Scientist: The surface this nanobody covers is a partly hydrophobic helix and the acidic loop after it, on a polymerase nucleotidyl transferase domain-containing protein from the DPANN group.

The target sequence is MGWREDLDRFRGLVEKEYSPEKIILFGSRARGDEFTDSDVDLLIVSEKFENMSFRERMIKMQFLWEGDELLEALCYTPDEFEKKKRQFGIVKKGVEEGIAI

The starting nanobody is QVQLVESGGGSVQAGGSLRLSCAASGSGFSLLLMGWYRQAPGKQRELVAAIASDGETDYADFVKGRFTISRDNAKNTVYLQMNSLKPEDTAVYYCKAQSPRRLPDLDKYAYWGQGTQVTVSS

Here is the predicted structure of the unmutated complex.
């Protein structure tokens, strides 16, 4: 599938620029029940997101994404991620049900 | 729908300058994230510069200080001013429009231009 090749390229770019501690695919594409135009949902954890707003982080990921789908990248520093994964919500579900890539 | 047409490419000597333009047709230009990407033969396409709808910019590390991206929403156009060009900048340069969300008049989230060749001789 084209989106998996696009995701592999994206992961390489993110690893080079942001040295992420982890990248987790979640949502329909992780479950395998996606439609063709379904979002690509990612959790990305990197110390290099320090001093960047949440919106700025997401926009920069969208600039690296070359696929046709909408990329929904939730970007956290490790400290933010540790706090968020203990709270009920999408980060906790993503950690529990997503696929490390 | 969005259609993108690049122009302004060509051949220059090292140290020279070029200004690329990307004219967008269709709806919603002012809402789109716009970017320039390049691809040299045998290499993967890479981000050069990007500009968000609110004017926030980002540049690849290799470009910092030499290129400036800008947009003119009244003309539905994004520009890349390229100064101090090096032979390593030789590539086809592509314009990209990215919707940050689903918009009612657009059927895709990403649109690409056809590319314009930039050649920098030593």
């Amino acid at each position: 599938m084209g989106w998996r090749e696009d995701l592999d390229r994206f992961r390489g770019l993110v690893e080079k620029e942001y040295s992420p501690e982890k990248i987790i695919l979640f949502g329909s594409r992780a479950r395998g029940d996606e439609f063709t135009d379904s979002d690509v949902d990612l959790l990305i954890v990197s110390e290099k997101f320090e001093n960047m707003s949440f919106r700025e982080r997401m926009i920069k990921m969208q600039f690296l994404w070359e696929g046709d789908e909408l990329l929904e990248a939730l970007c956290y520093t490790p400290d933010e991620f540790e706090k968020k994964k203990r709270q009920f919500g999408i980060v906790k579900k993503g950690v529990e049900e997503g696929i490390a890539i | 729908q969005v259609q993108l047409v690049e122009s302004g490419g060509g051949s220059v000597q090292a140290g020279g300058s070029l200004r690329l333009s990307c004219a967008a047709s269709g709806s919603g230009f002012s809402l789109l994230l716009m970017g320039w990407y390049r691809q040299a033969p045998g290499k993967q396409r890479e981000l050069v510069a990007a500009i968000a709808s609110d004017g926030e910019t980002d540049y690849a590390d290799f470009v910092k200080g030499r290129f400036t991206i800008s947009r003119d929403n009244a003309k539905n156009t994004v520009y890349l001013q390229m100064n101090s060009l090096k032979p390593e900048d030789t590539a086809v340069y592509y314009c990209k429009a990215q919707s940050p969300r689903r918009l009612p008049d657009l059927d895709k989230y990403a649109y690409w231009g056809q590319g314009t060749q930039v050649t920098v001789s030593s």

Colleague: All structures and binding effects here are computed, and only experiments could confirm them. Numbering runs sequentially along each chain, without an antibody scheme. Each mutant is compared with the parent sequence, the best design so far.

Scientist: What do Arg102Ser and Tyr109Leu do in the binder's CDR3 loop?

Colleague: They are predicted to impair binding severely. In the parent, Tyr109 rests against target Glu69 and Leu70, while Arg102 grazes target Asp37. The mutant has no reliable placement, and the two effects cannot be separated.

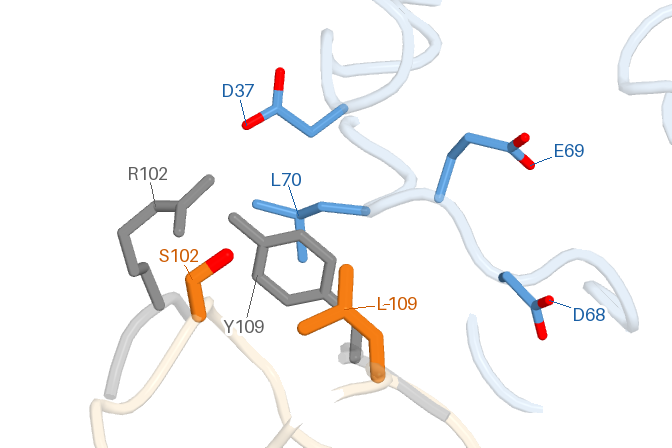
Tyr109Leu and Arg102Ser are shown with target Asp37, Asp68, Glu69 and Leu70, with old side chains gray, new ones orange and target residues blue. Throughout, dashed lines are the polar contacts of just the one model drawn; some don't hold up in repeat predictions, and the text doesn't count them.

Scientist: What about Asp58Arg in CDR2 with Pro100Leu in CDR3?

Colleague: The modelled interface improves, and both are kept. Position 58 trades a salt bridge with target Lys60 for one with target Glu17, still leaning on target Phe63. Leu100 packs against target Gln62, which proline only brushed. Binder Glu56 picks up target Lys60, though framework Tyr37 and Trp112 lose contacts. Either mutation could be responsible.

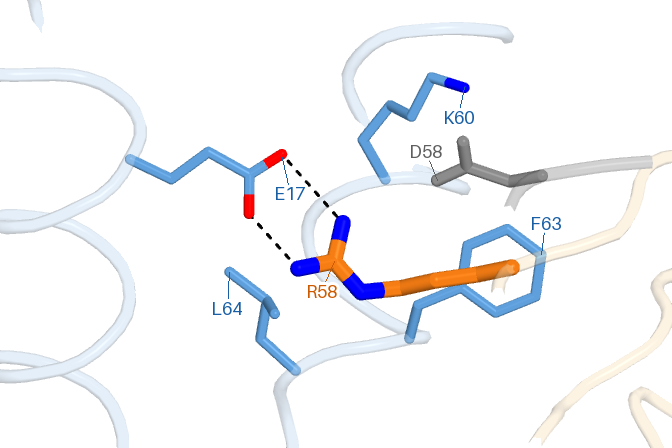
Asp58Arg is shown with target Glu17, Lys60, Phe63 and Leu64.

Scientist: And Tyr109Gly in CDR3?

Colleague: It is predicted to boost binding and joins the parent sequence. Glycine gives up the ring's packing on target Glu69 and Leu70, but binder Arg102 now reaches that leucine, and binder Gln44 and Ser53 hydrogen-bond to target Arg9 and Arg55, respectively. Removing bulk may let the nanobody settle differently.

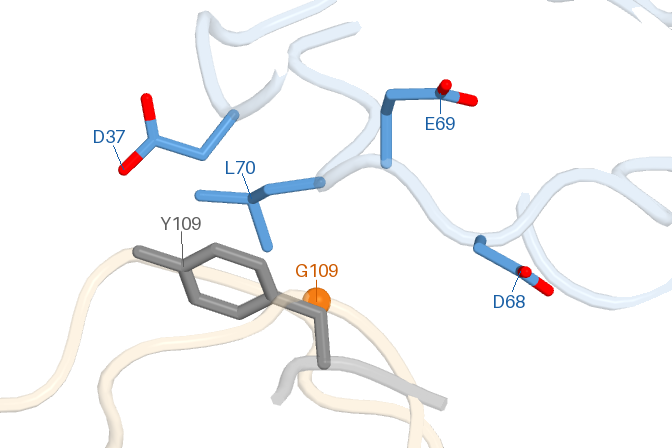
Tyr109Gly is shown with target Asp37, Asp68, Glu69 and Leu70.

Scientist: How do Leu33Met, Glu56Tyr and Lys96Thr fare, one in each CDR?

Colleague: They come out far behind in the prediction, with no dependable bound structure. The parent's Leu33 contacts target Gln62 and Phe63, Glu56 pairs with target Lys60, and Lys96 hydrogen-bonds to the target backbone at Trp65 and Gly67. Tyrosine lacks the charge and threonine the reach, which could explain the loss.

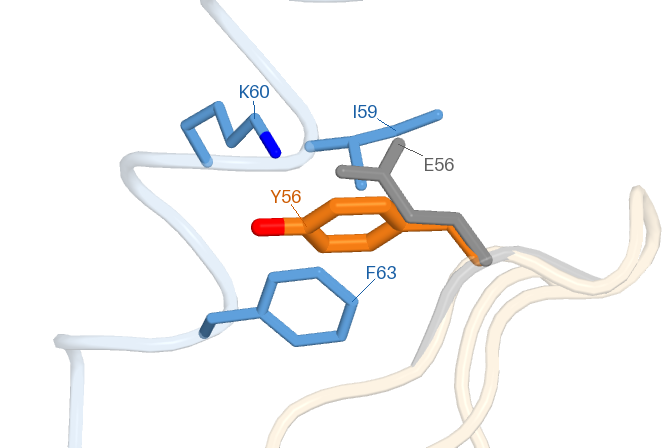
Glu56Tyr is overlaid on the parent's pose with target Ile59, Lys60 and Phe63.

Scientist: What if the three CDRs take Leu33Ile, Ser53Asp and Gln98Glu?

Colleague: The modelled interface deteriorates sharply, leaving the binder's position uncertain. The mutations alter Leu33's packing shape, Ser53's hydrogen bond to target Arg55, and Gln98's bonds to the side chain and backbone of target Gln62. Glutamate lacks glutamine's hydrogen-bond donor, one possible cause.

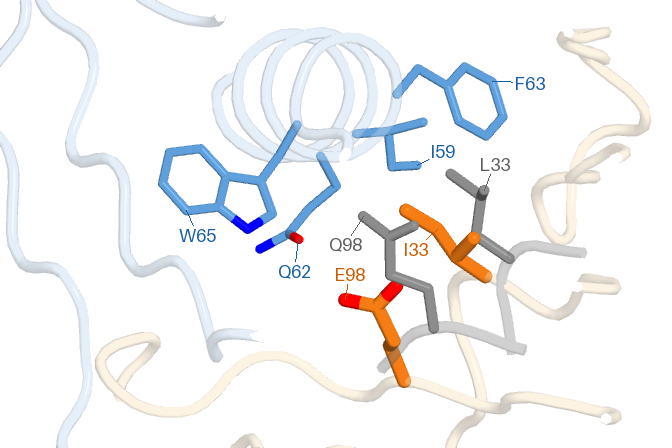
Leu33Ile and Gln98Glu are shown with target Ile59, Gln62, Phe63 and Trp65.

Scientist: What does Ser99Ile do in CDR3?

Colleague: It is predicted to diminish binding greatly, and no convincing pose emerges. Ser99 only skims target Gln62 and Leu70, so its contacts don't explain this. A bulky, branched residue may disturb the loop's shape.

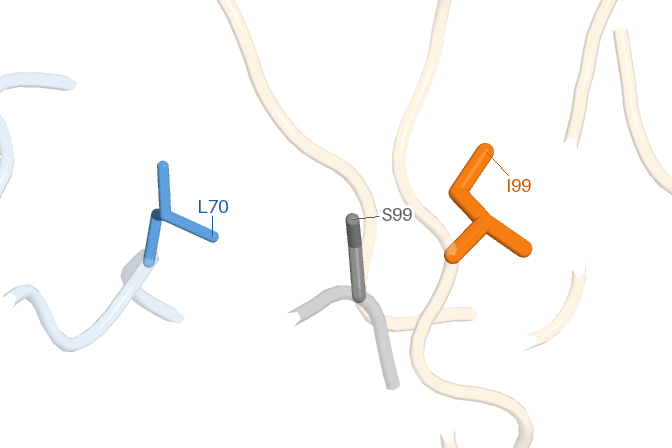
Ser99Ile is overlaid on the parent's pose with target Leu70.

Scientist: And Ala52Asp with Glu56Leu in CDR2?

Colleague: That mutant falls far behind in the prediction and cannot be placed reliably. Ala52 lies against target Ile59 and Phe63, a hydrophobic setting likely to disfavor a carboxylate. Leucine also cannot keep Glu56's salt bridge to target Lys60, so either mutation may matter.

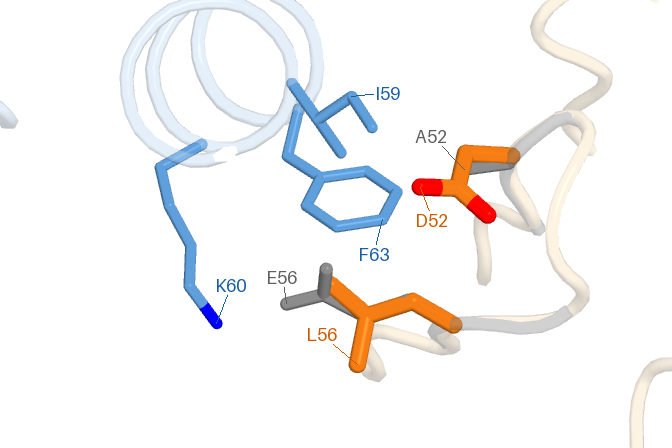
Glu56Leu and Ala52Asp are overlaid on the parent's pose with target Ile59, Lys60 and Phe63.

Scientist: What about Arg58Asp in CDR2, with Leu100Val and Ala110Val in CDR3?

Colleague: Together they are predicted to impair binding greatly. Arg58's bridge to target Glu17 disappears, as does binder Glu56's to target Lys60, and binder Ala52 and Glu56 leave target Phe63. Val100 adds packing on target Met58, and Val110 on target Gly67 while keeping the backbone bond to target Asp68. These and other gains apparently don't compensate.

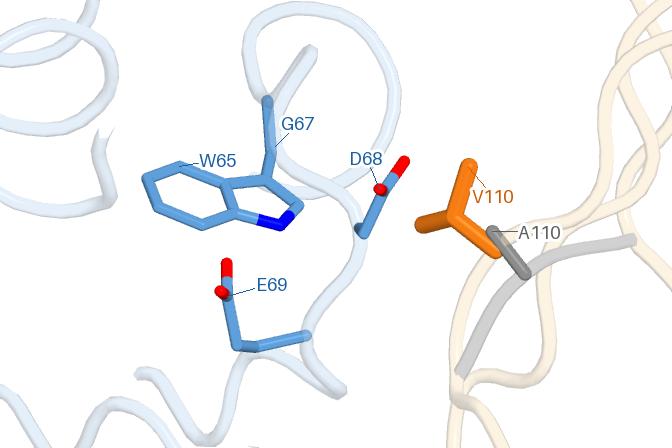
Ala110Val is shown with target Trp65, Gly67, Asp68 and Glu69.

Scientist: How does Arg101Val fare in CDR3?

Colleague: The modelled interface deteriorates badly, with no trustworthy arrangement left. Arg101 has only glancing contact with target Leu70 and Glu72, too little to explain that. Its charge may suit the acidic surroundings, or valine may distort the loop.

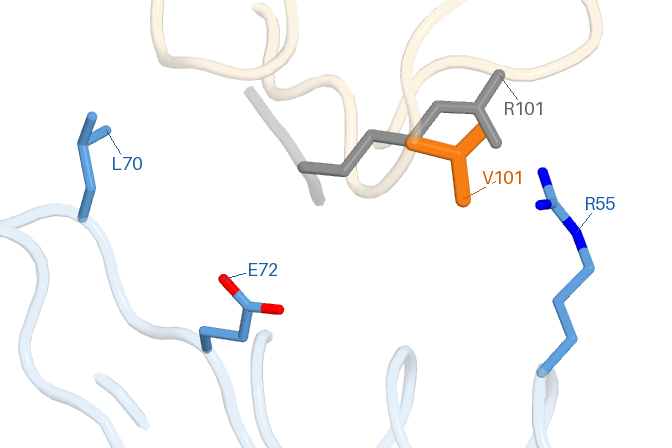
Arg101Val is shown with target Arg55, Leu70 and Glu72.

Scientist: What does Arg58Asp do alone?

Colleague: It comes out behind in the prediction, so Arg58 stays. Aspartate pairs with target Lys60 instead of Glu17, and binder Glu56 loses that lysine, although framework Tyr37 and Leu47 gain contacts with target Phe63. This isolates a preference for arginine, plausibly for its reach to Glu17. The smaller loss suggests that one or both valines added to the earlier cost.

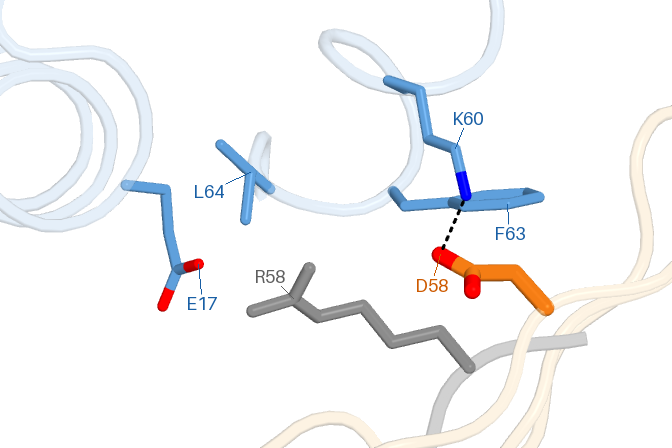
Arg58Asp is shown with target Glu17, Lys60, Phe63 and Leu64.

Scientist: And Leu33Met, Asp54Arg and Asp107Glu, one per CDR?

Colleague: They are predicted to improve binding, and all are carried forward. Flexible Met33 adds target Ile59 to leucine's contacts. Arg54, where aspartate grazed Ile59, packs against target Arg55 despite their like charges, and Glu107 newly brushes target Asp37. Binder Glu56 switches from target Lys60 to Arg55, perhaps easing the repulsion. No single mutation can take the credit.

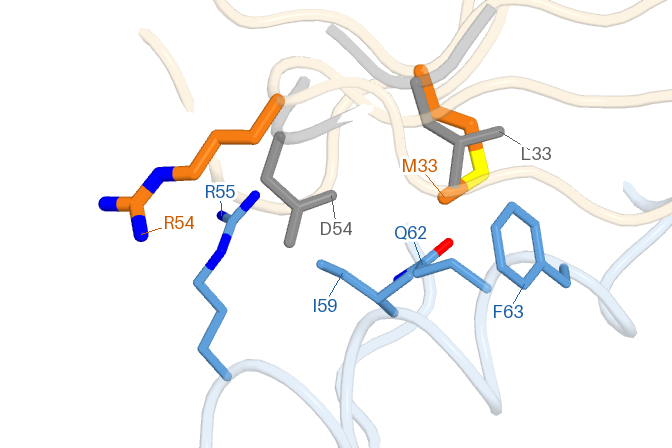
Leu33Met and Asp54Arg are shown with target Arg55, Ile59, Gln62 and Phe63.

Scientist: What happens with Arg58Pro in CDR2 and Ala110Ser in CDR3?

Colleague: Predicted binding diminishes steeply, and the pose is unresolved. Proline cannot replace Arg58's bridge to target Glu17 and may strain the backbone. Ala110 packs against target Asp68 and shares a backbone bond with it, which serine could in principle keep. Proline is the likelier cause, though it isn't isolated.

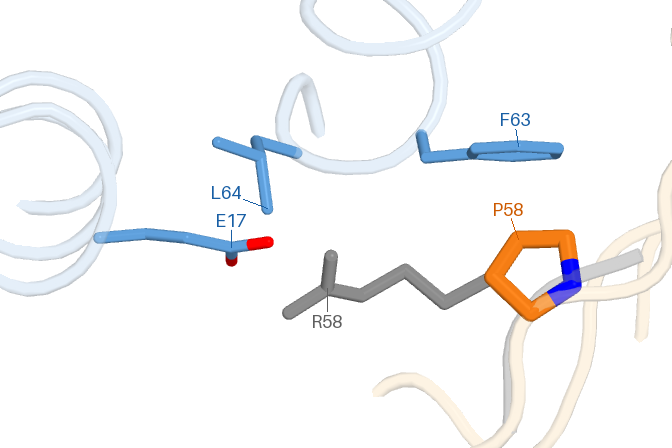
Arg58Pro is overlaid on the parent's pose with target Glu17, Phe63 and Leu64.

Scientist: How about Ala50Ile in CDR2 with Lys96Asn in CDR3?

Colleague: The pair lands far behind in the prediction, without a credible bound position. Ala50 sits against target Phe63, where isoleucine may crowd the ring. Asparagine may also be too short for Lys96's hydrogen bond to the backbone of target Trp65.

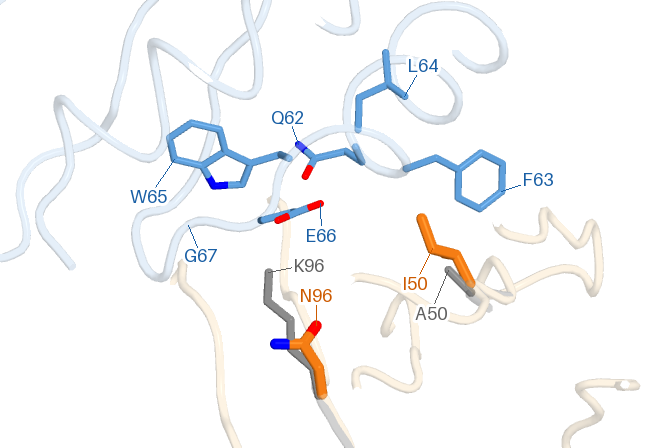
Lys96Asn and Ala50Ile are overlaid on the parent's pose with target Gln62 through Gly67.

Scientist: What does Arg102Val do in CDR3?

Colleague: It is predicted to impair binding heavily. In this parent, Arg102 forms a salt bridge with target Asp39 and lies along target Leu70, whereas valine makes no consistent contact. Binder Gln98 also loses its bond to the backbone of target Gln62. Despite new contacts elsewhere, arginine's length and charge seem important.

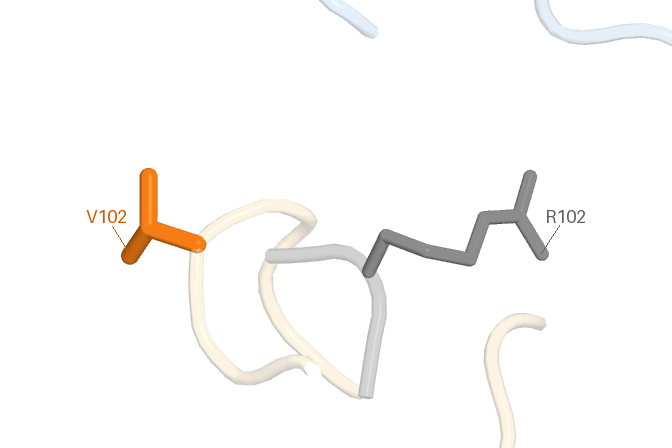
Arg102Val is shown with the parent overlaid on the mutant's pose and no target residue near enough to draw.

Scientist: And Ser53Asp by itself in CDR2?

Colleague: The modelled interface improves, and the mutation is kept. In this parent serine hardly reaches target Arg55, while aspartate forms a salt bridge with it, the likely source of the gain. The earlier triple containing Ser53Asp may have suffered from its other mutations or its different parent.

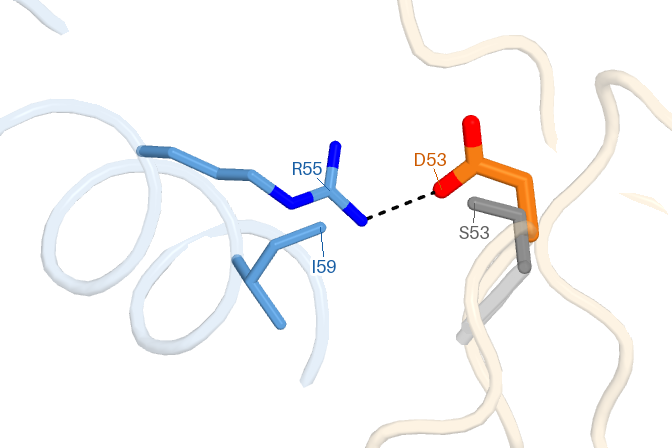
Ser53Asp is shown with target Arg55 and Ile59.

Scientist: What about Ala52Ile next door?

Colleague: It is predicted to diminish binding sharply. Isoleucine keeps alanine's contact with target Ile59 and adds target Phe63, but binder Met33 and Leu100 both lose Ile59. The extra bulk may displace its neighbors.

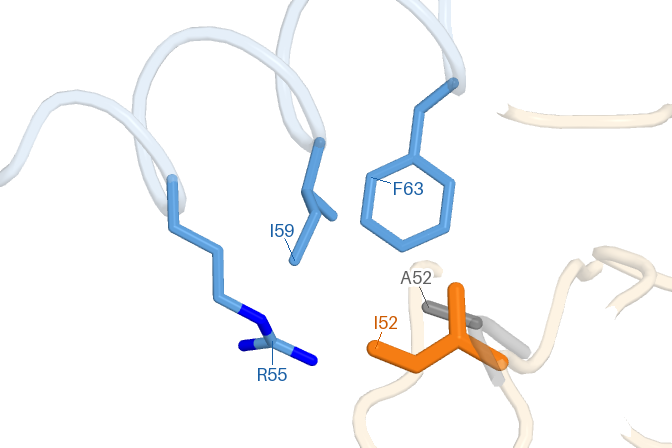
Ala52Ile is shown with target Arg55, Ile59 and Phe63.

Scientist: Which design is best overall?

Colleague: The one carrying Leu33Met, Ser53Asp, Asp54Arg, Asp58Arg, Pro100Leu, Asp107Glu and Tyr109Gly. It comes out far ahead of the start in the prediction, with a confidently modelled interface.

Its sequence is QVQLVESGGGSVQAGGSLRLSCAASGSGFSLLMMGWYRQAPGKQRELVAAIADRGETRYADFVKGRFTISRDNAKNTVYLQMNSLKPEDTAVYYCKAQSLRRLPDLEKGAYWGQGTQVTVSS

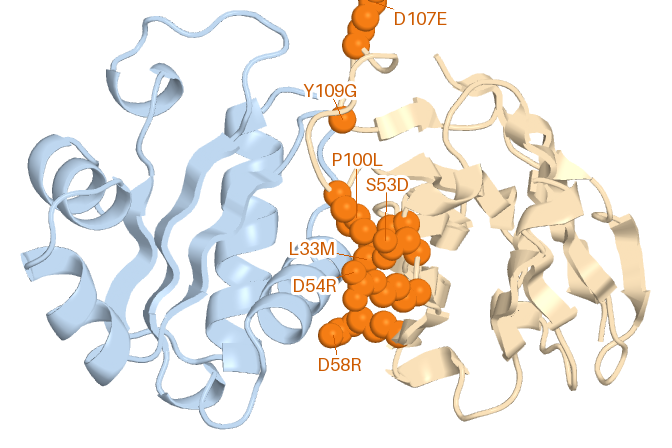
The whole final complex shows the target in pale blue, the binder in pale orange and side chains that differ from the start as orange spheres.

Scientist: So what does this target want from a binder?

Colleague: The predictions favor hydrophobic cover for target Ile59 and Phe63, with binder Met33 and Leu100 beside small alanines at 50 and 52. Around that patch they favor complementary charges: binder Asp53 and Glu56 for target Arg55, Arg58 for target Glu17, and Arg102 for target Asp39. Hydrogen bonds complete the interface, from binder Lys96 to the backbone of target Trp65, Gln98 to target Gln62, the Gly109 and Ala110 backbone to target Asp68, and framework Gln44 and Arg45 to target Arg9.

In the binder, the predictions disfavor isoleucine at 52 or 99, valine at 101 or 102 and aspartate at 58, and prefer glycine to tyrosine at 109. Replacing Ala50, Glu56, Lys96, Gln98 or Ala110 also looks risky, though that evidence comes only from combined mutations.